Designing a nanobody against a Parvarchaeum response regulator receiver protein

The target is a protein from the archaeon Parvarchaeum, annotated as a response regulator receiver protein; the sequence here may be just one domain of it. The site combines an aromatic patch on its helices with neighboring strands and loops that offer charged side chains and exposed backbone.

Target sequence: MRNTDITAEPGKEFVFRLKDGKEVGRAGTLNGFESLIRTLPSDSLEFHNNGKHFSAWLRYLKQDKIANAFDRIDSKGELLRKDLLNAIKLNKL

Starting nanobody: QVQLQESGGGTVQPGGSLKLSCSAAPERISSFGAMGWFRQAPGQEREFVAGIFFFPEIIYYADSVKGRFTISRDNAMNAVYLQMNSVKAEDTAVYYCAAKRSRRGGLRPEDFDYWGQGTQVTVSS

A model of the two together, with the target as the first chain:
């Protein structure tokens, strides 16, 4: 695959939220998604990982390997951030 | 011409249950970013009760209803529901169904584009 950023259709971006629904970021591309995972509050990452929201969106993008890796991650806090970023890095095409 | 129609309102005893329905037409509910339930008691502002984002599916509840109310959807019936259990006097209100195009933003009333006319729920002691 070429080194082109995988891009969601307009209106299909991932919207990062806190558990109270507040939007804290959004990503329309896989690289943007990775960048926000690096910087957003770990509470947002925990909320979305616990709900399998990340893996559902990744499968929409046809990123099944990353999504399957995310499904196996159950860590918390800053370890969760590291595990998610590693899963992206190791399974990115 | 999106239309949202609530049904299922009525009178219920404290501790009882009631199920509200919201049907949408002519669009499929999957074409919206989110739908939700709001309520308004006399002399109060409209407040959020429960909401559902459809892609990916994310469900939210107001703290006052967590553990008692459940939002769900039925794509075949093109509807969302609010199951109200263990109702209290403070749940007495007009309940409104709402929908929004965008998955962006939150679940505040100003975030929603379409509203039903409301259905009265009265919890009588």
């Amino acid at each position: 695959m070429r080194n082109t950023d995988i891009t969601a259709e307009p209106g299909k971006e991932f919207v990062f939220r806190l558990k109270d629904g507040k939007e804290v970021g959004r990503a329309g591309t896989l690289n943007g998604f990775e960048s926000l995972i690096r910087t957003l509050p770990s509470d947002s990452l925990e909320f979305h990982n616990n709900g399998k929201h990340f893996s559902a969106w990744l499968r929409y993008l046809k990123q099944d390997k990353i999504a399957n890796a995310f499904d196996r991650i159950d860590s918390k806090g800053e370890l969760l951030r590291k595990d998610l970023l590693n899963a992206i890095k190791l399974n990115k095409l | 011409q999106v239309q949202l129609q609530e049904s299922g309102g009525g009178t219920v005893q404290p501790g009882g249950s009631l199920k509200l329905s919201c049907s949408a037409a002519p669009e499929r509910i999957s074409s919206f970013g989110a739908m939700g339930w709001f309520r308004q008691a006399p002399g109060q502002e409209r407040e959020f009760v429960a909401g559902i984002f459809f892609f990916p599916e994310i469900i939210y509840y107001a703290d006052s209803v967590k553990g008692r109310f459940t939002i769900s959807r039925d794509n075949a019936m093109n509807a969302v529901y609010l199951q109200m259990n263990s109702v209290k006097a403070e749940d007495t209100a007009v309940y409104y169904c709402a929908a929004k195009r965008s998955r962006r933003g939150g679940l505040r009333p100003e975030d929603f584009d379409y509203w039903g006319q409301g259905t009265q729920v009265t919890v009588s002691s």

At the start, the binder's CDR2 loop lies against the aromatic patch, while CDR3 hydrogen bonds to target Gly11, Arg17 and Glu23. Residues are numbered sequentially along each chain, not by an antibody scheme. All structures here are modeled, so every effect on binding is a prediction rather than a measurement. Each design is built on and compared with the baseline, meaning the best design so far.

1. Y60Q and R104D change both loops. Binder Tyr60 rests against target Arg17, Lys19, Asp20, Gly21 and Phe47 and hydrogen bonds to the Leu18 backbone, while binder Arg104 lies against the similarly charged target Arg26. Predicted binding is much weaker, and the model finds no reliable pose. An aspartate beside Arg26 looks attractive on paper, but losing the tyrosine ring may outweigh any benefit, or both substitutions may do harm.

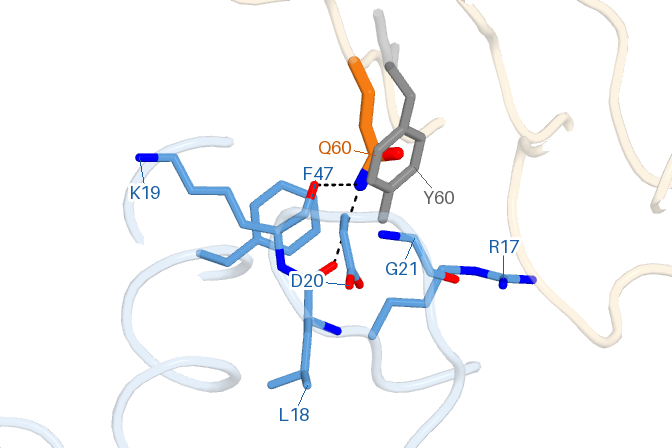
Y60Q beside target Arg17 through Gly21 and Phe47, with the old side chain in gray, the new one in orange and target residues in blue. Here and below, any dashes link polar atoms that lie close in one sampled model; a bond that most other predictions lack is treated as absent in the text.

2. F55Y and E57L both sit in CDR2. Binder Phe55 contacts target Lys12 and the target's own Tyr60, whereas binder Glu57 only grazes target His53. The design ranks far lower and cannot be placed with confidence. The added hydroxyl may be awkward to bury, or the glutamate may matter in a way its slight contact does not reveal.

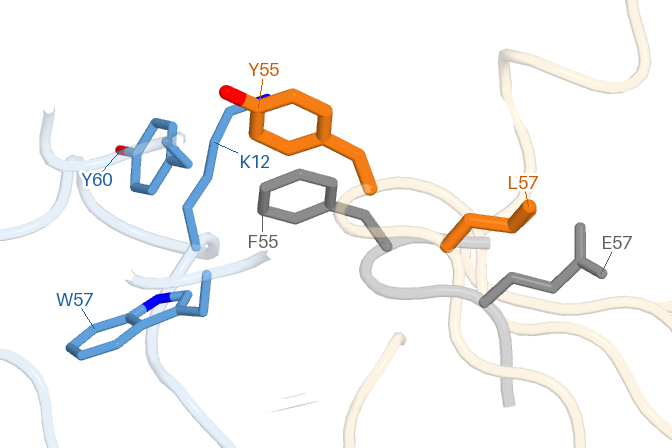
F55Y and E57L with target Lys12, Trp57 and Tyr60.

3. I58N puts an amide in place of binder Ile58, which nestles against target Phe47 and His53. This substitution is predicted to be strongly deleterious. No dependable complex emerges, plausibly because asparagine, though similar in size, prefers water or hydrogen bond partners to a surface of aromatic rings.

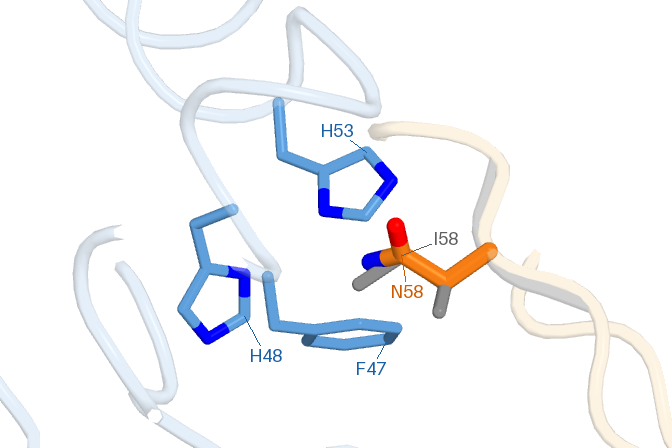
I58N overlaid on the baseline pose, near target Phe47, His48 and His53.

4. R103N shortens a CDR3 side chain and removes its charge. Binder Arg103 leans on target Lys12, hydrogen bonds to the Gly11 backbone, and uses its own backbone to bond with Arg17. Predicted binding is much stronger, and this design becomes the baseline. Asn103 keeps those hydrogen bonds, gives up the Lys12 contact and also bonds to the target Glu13 backbone. Next door, binder Arg104 now packs against target Glu23 and forms a salt bridge with it. A compact amide probably suits this exposed backbone better than a long cation held beside a lysine.

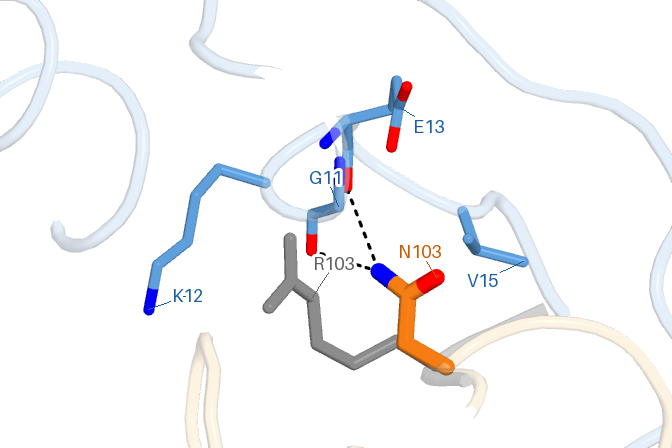
R103N with target Gly11, Lys12, Glu13 and Val15.

5. I58S and G105D are added to the baseline, which now carries R103N. Binder Ile58 covers target Phe47 and His53, and the backbone of binder Gly105 hydrogen bonds to target Arg17 and Glu23. The pair is expected to reduce affinity sharply, and the binding mode is uncertain. Serine offers little nonpolar surface, and aspartate would bring a negative charge toward Glu23, so either could be responsible.

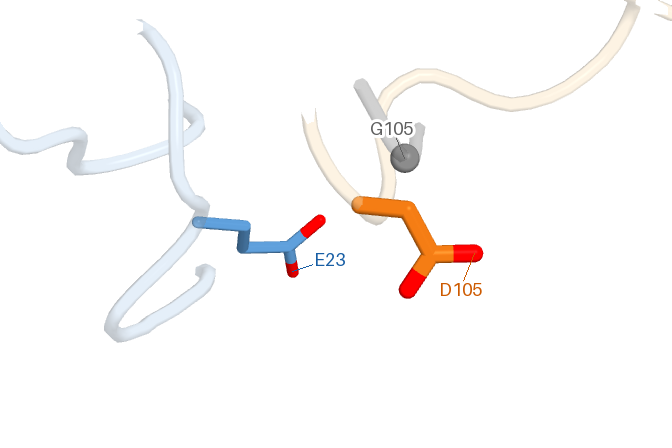
G105D beside target Glu23.

6. F55N replaces the ring of binder Phe55, which in this baseline touches target Lys12, Trp57 and Tyr60. It ranks far lower, with no convincing pose. The likely cost is hydrophobic packing, since a small amide cannot cover aromatic rings and the aliphatic stem of a lysine as phenylalanine does.

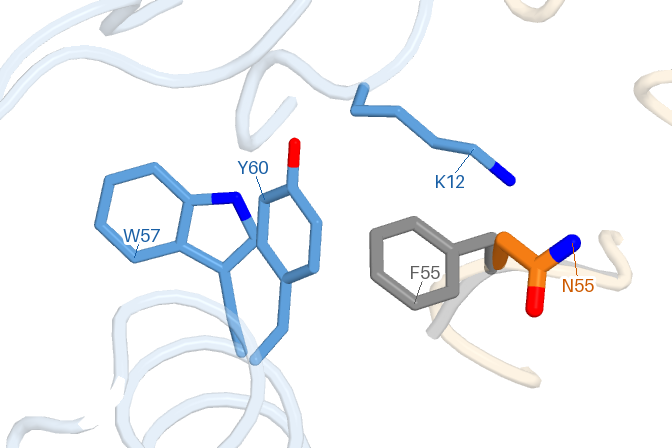
F55N superimposed on the baseline pose, with target Lys12, Trp57 and Tyr60.

7. Y60E introduces an acid where binder Tyr60 bonds to the target Leu18 backbone and lies along Lys19, Asp20, Gly21 and Phe47. The substitution is predicted to be highly deleterious, and its new contacts cannot be trusted. Although target Lys19 offers an opposite charge, glutamate would also approach Asp20, and it presumably cannot replace the ring against Phe47.

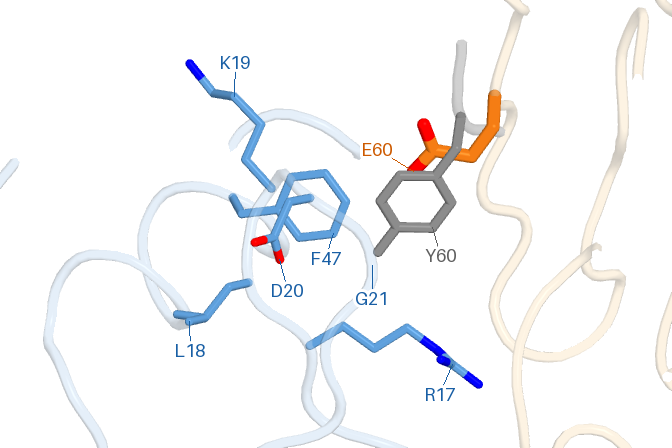
Y60E with target Arg17 through Gly21 and Phe47.

8. R104I makes a CDR3 position hydrophobic. Binder Arg104 forms a salt bridge with target Glu23 and touches both it and the positively charged Arg26. Predicted binding is far weaker, with no well-defined complex. Any relief from charge repulsion seems to count for less than the arginine's reach and polar interactions, and a beta-branched residue might also disturb the loop.

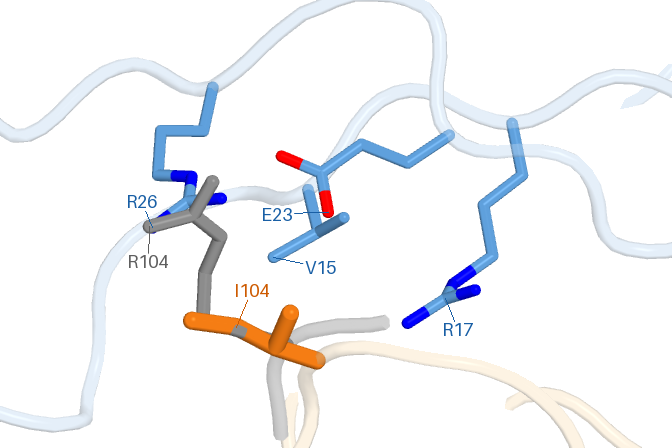
R104I among target Val15, Arg17, Glu23 and Arg26.

9. G105N adds a side chain to binder Gly105, whose backbone bonds to target Arg17 and Glu23. The design ranks much lower, and the model does not settle on a pose. Since asparagine is uncharged, repulsion cannot be the explanation. Glycine may allow a close approach or a backbone conformation that larger residues resist.

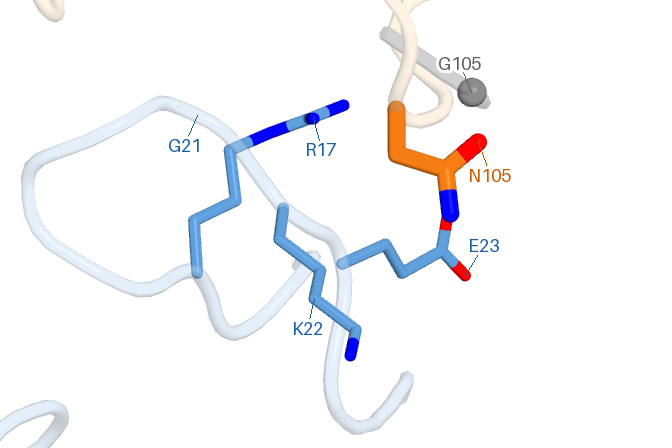
G105N laid onto the baseline pose, beside target Arg17, Gly21, Lys22 and Glu23.

10. E57G and I58A trim adjacent binder residues: Glu57, which brushes target His53, and Ile58, which sits on target Phe47 and His53. A large reduction in affinity is expected. There is no reliable structure to inspect, but alanine probably leaves the aromatic patch underfilled, and glycine could loosen CDR2 as well.

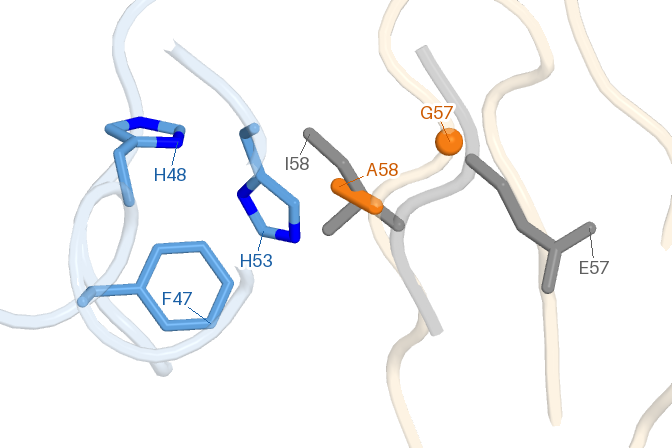
I58A and E57G with target Phe47, His48 and His53.

11. F55W and P56W place tryptophans side by side in CDR2. Binder Phe55 meets target Lys12, Trp57 and Tyr60, and binder Pro56 meets target Phe14 and His53. Together they are predicted to be strongly deleterious, leaving the docking unresolved. Even an aromatic site has limited room: the larger rings may not fit, and replacing proline removes a constraint that may shape the loop.

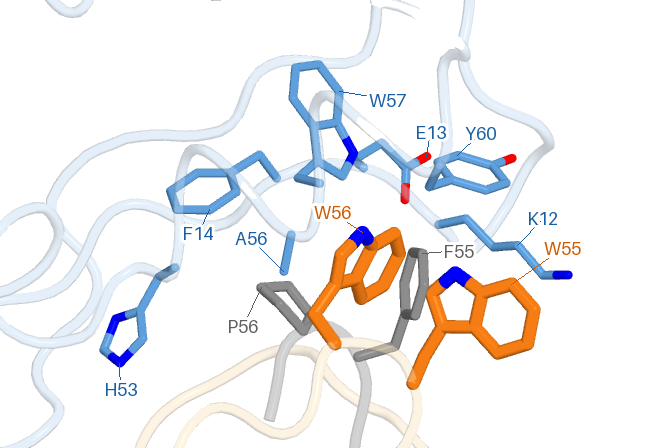
P56W and F55W with target residues including Lys12, Phe14, His53, Trp57 and Tyr60.

12. F53A and F55T remove the rings of binder Phe53, which lies against target Arg17, and binder Phe55, which contacts target Lys12, Trp57 and Tyr60. This design ranks far below the baseline and has no credible pose. Given design 6, losing Phe55 could be enough to explain it, so little can be concluded about Phe53.

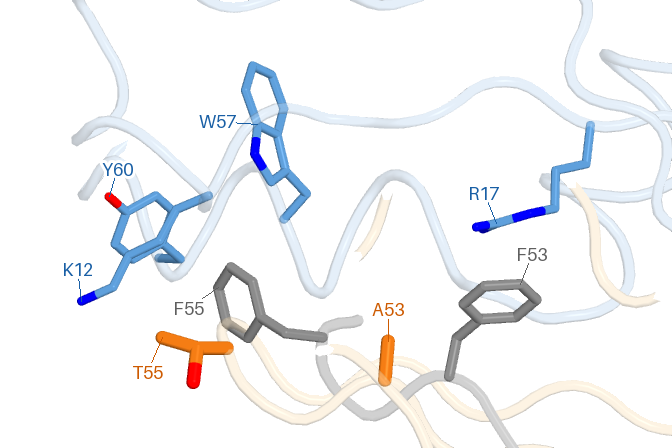
F55T and F53A with target Lys12, Arg17, Trp57 and Tyr60.

13. I58T keeps the beta branching of binder Ile58 but presents a smaller, more polar side chain to target Phe47 and His53. Predicted binding is much weaker. Thr58 still touches both residues, but contacts shift elsewhere. Binder Tyr60 loses its hydrogen bond to the target Leu18 backbone, and binder Asn103 exchanges its bonds to the target Gly11 and Glu13 backbones for bonding to Arg26. This suggests that isoleucine helps seat the whole interface, and that merely touching the same neighbors is not enough.

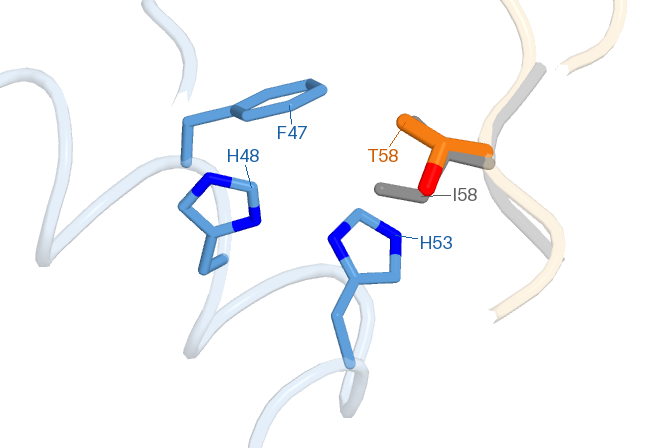
I58T beside target Phe47, His48 and His53.

14. N103S and R104S put consecutive serines in CDR3. Binder Asn103 hydrogen bonds with target Gly11, Glu13 and Arg17, while binder Arg104 pairs with target Glu23 and lies against Arg26. The combination is expected to reduce affinity greatly, and no clear binding mode remains. Serine is probably too short to reproduce either side chain's interactions, though the effects cannot be separated.

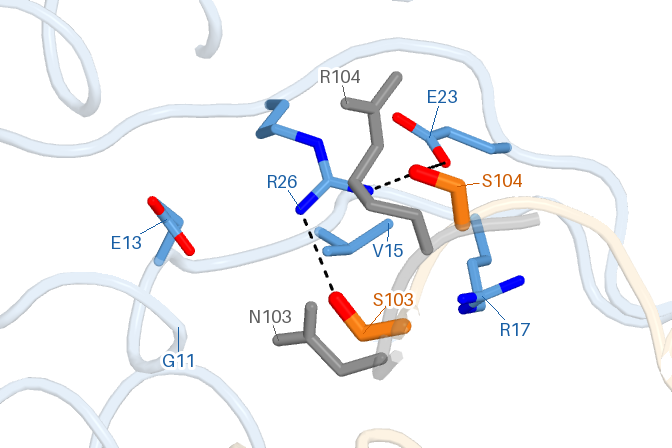
N103S and R104S with target Gly11, Glu13, Val15, Arg17, Glu23 and Arg26.

15. F53G removes the binder side chain resting on target Arg17. It comes with Y60F, which takes the hydroxyl off binder Tyr60, a residue that bonds to the target Leu18 backbone and contacts Lys19, Asp20, Gly21 and Phe47. The design ranks higher, and both substitutions join R103N in the baseline. Gly53 makes no lasting target contact, and Phe60 packs against target Arg17, Gly21 and Phe47. Binder Phe54 now reaches target Arg17, and binder Pro56 gains target Ala56 and Trp57. In return, binder Asn103 loses its bond to target Glu13, and binder Arg104 its packing against target Glu23. The ring at position 60 appears to matter more than the hydroxyl, and glycine may let CDR2 settle closer, but neither substitution can be credited alone.

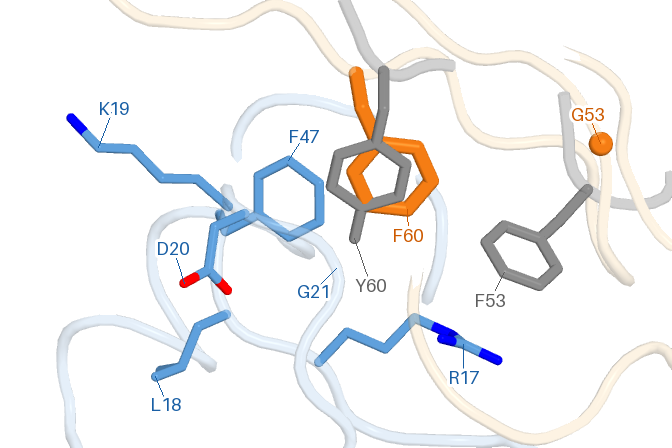
Y60F and F53G with target Arg17 through Gly21 and Phe47.

16. F55L and N103Y take a ring out of CDR2 and add one to CDR3. Binder Phe55 sits among target Lys12, Trp57 and Tyr60, and binder Asn103 hydrogen bonds to target Gly11 and Arg17. The pair is predicted to be very deleterious, with no trustworthy placement. Leucine may lack the flat surface that suits the aromatic patch, while tyrosine may be too bulky beside the target's loop.

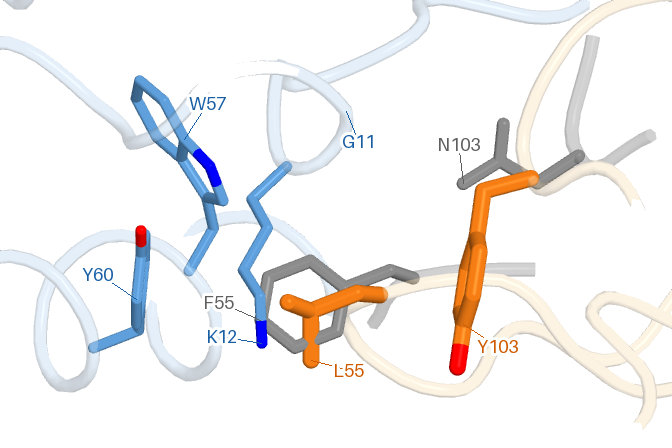
F55L and N103Y with target Gly11, Lys12, Trp57 and Tyr60.

17. F54A and I58D alter binder Phe54, now against target Arg17, and binder Ile58, still on target Phe47 and His53. Predicted binding is far weaker, and the model gives no dependable arrangement. Burying a carboxylate against Phe47 is likely costly, in line with the other polar substitutions at position 58, and uncovering Arg17 may add to the loss.

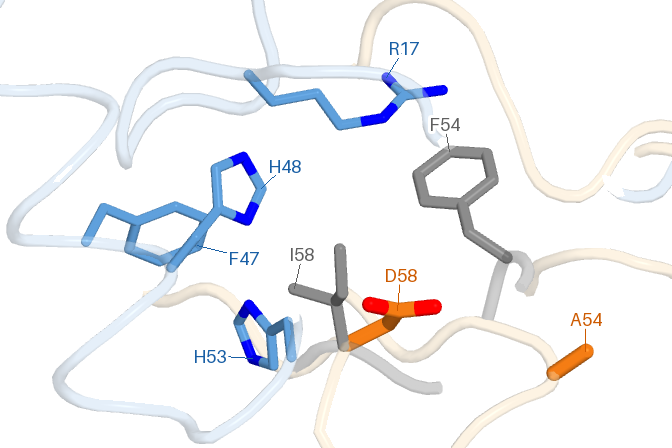
I58D and F54A overlaid on the baseline pose, with target Arg17, Phe47, His48 and His53.

The best overall is design 15, carrying F53G, Y60F and R103N. It ranks far higher than the starting nanobody, although its interface is modeled with only moderate confidence.

Final nanobody: QVQLQESGGGTVQPGGSLKLSCSAAPERISSFGAMGWFRQAPGQEREFVAGIGFFPEIIFYADSVKGRFTISRDNAMNAVYLQMNSVKAEDTAVYYCAAKRSNRGGLRPEDFDYWGQGTQVTVSS

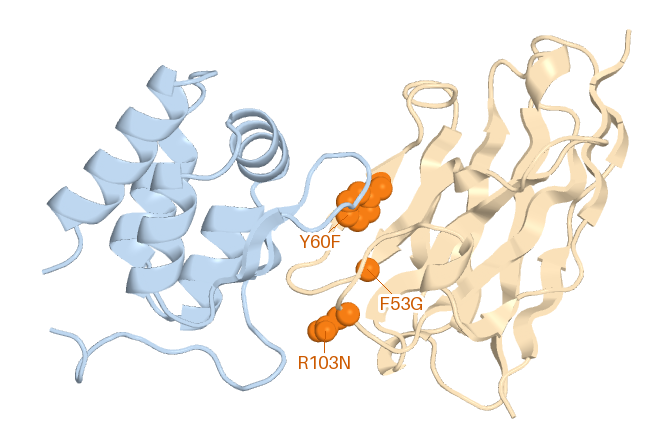
The whole final complex, with the target in pale blue, the binder in pale orange and the substitutions F53G, Y60F and R103N as orange spheres.

Against the target's aromatic patch, the predictions favor a closely fitted hydrophobic CDR2. The best-supported choices in the binder are phenylalanine at 55, isoleucine at 58 and an aromatic ring at 60, whose hydroxyl is dispensable at least alongside Gly53. Binder Pro56 and Phe54 add packing, though neither is tested alone. The final model also shows binder Asp63 in a salt bridge with target Lys19 and binder Leu107 against target Gly21, but their importance is untested.

In CDR3, the predictions favor a compact amide at 103 to bond with the target's loop backbone, arginine at 104 despite the nearby target Arg26, and glycine at 105, where the binder's backbone meets target Arg17 and Glu23. They argue against small polar residues at 55 or 58, an acid in place of the ring at 60, isoleucine at 104 and added bulk at 105.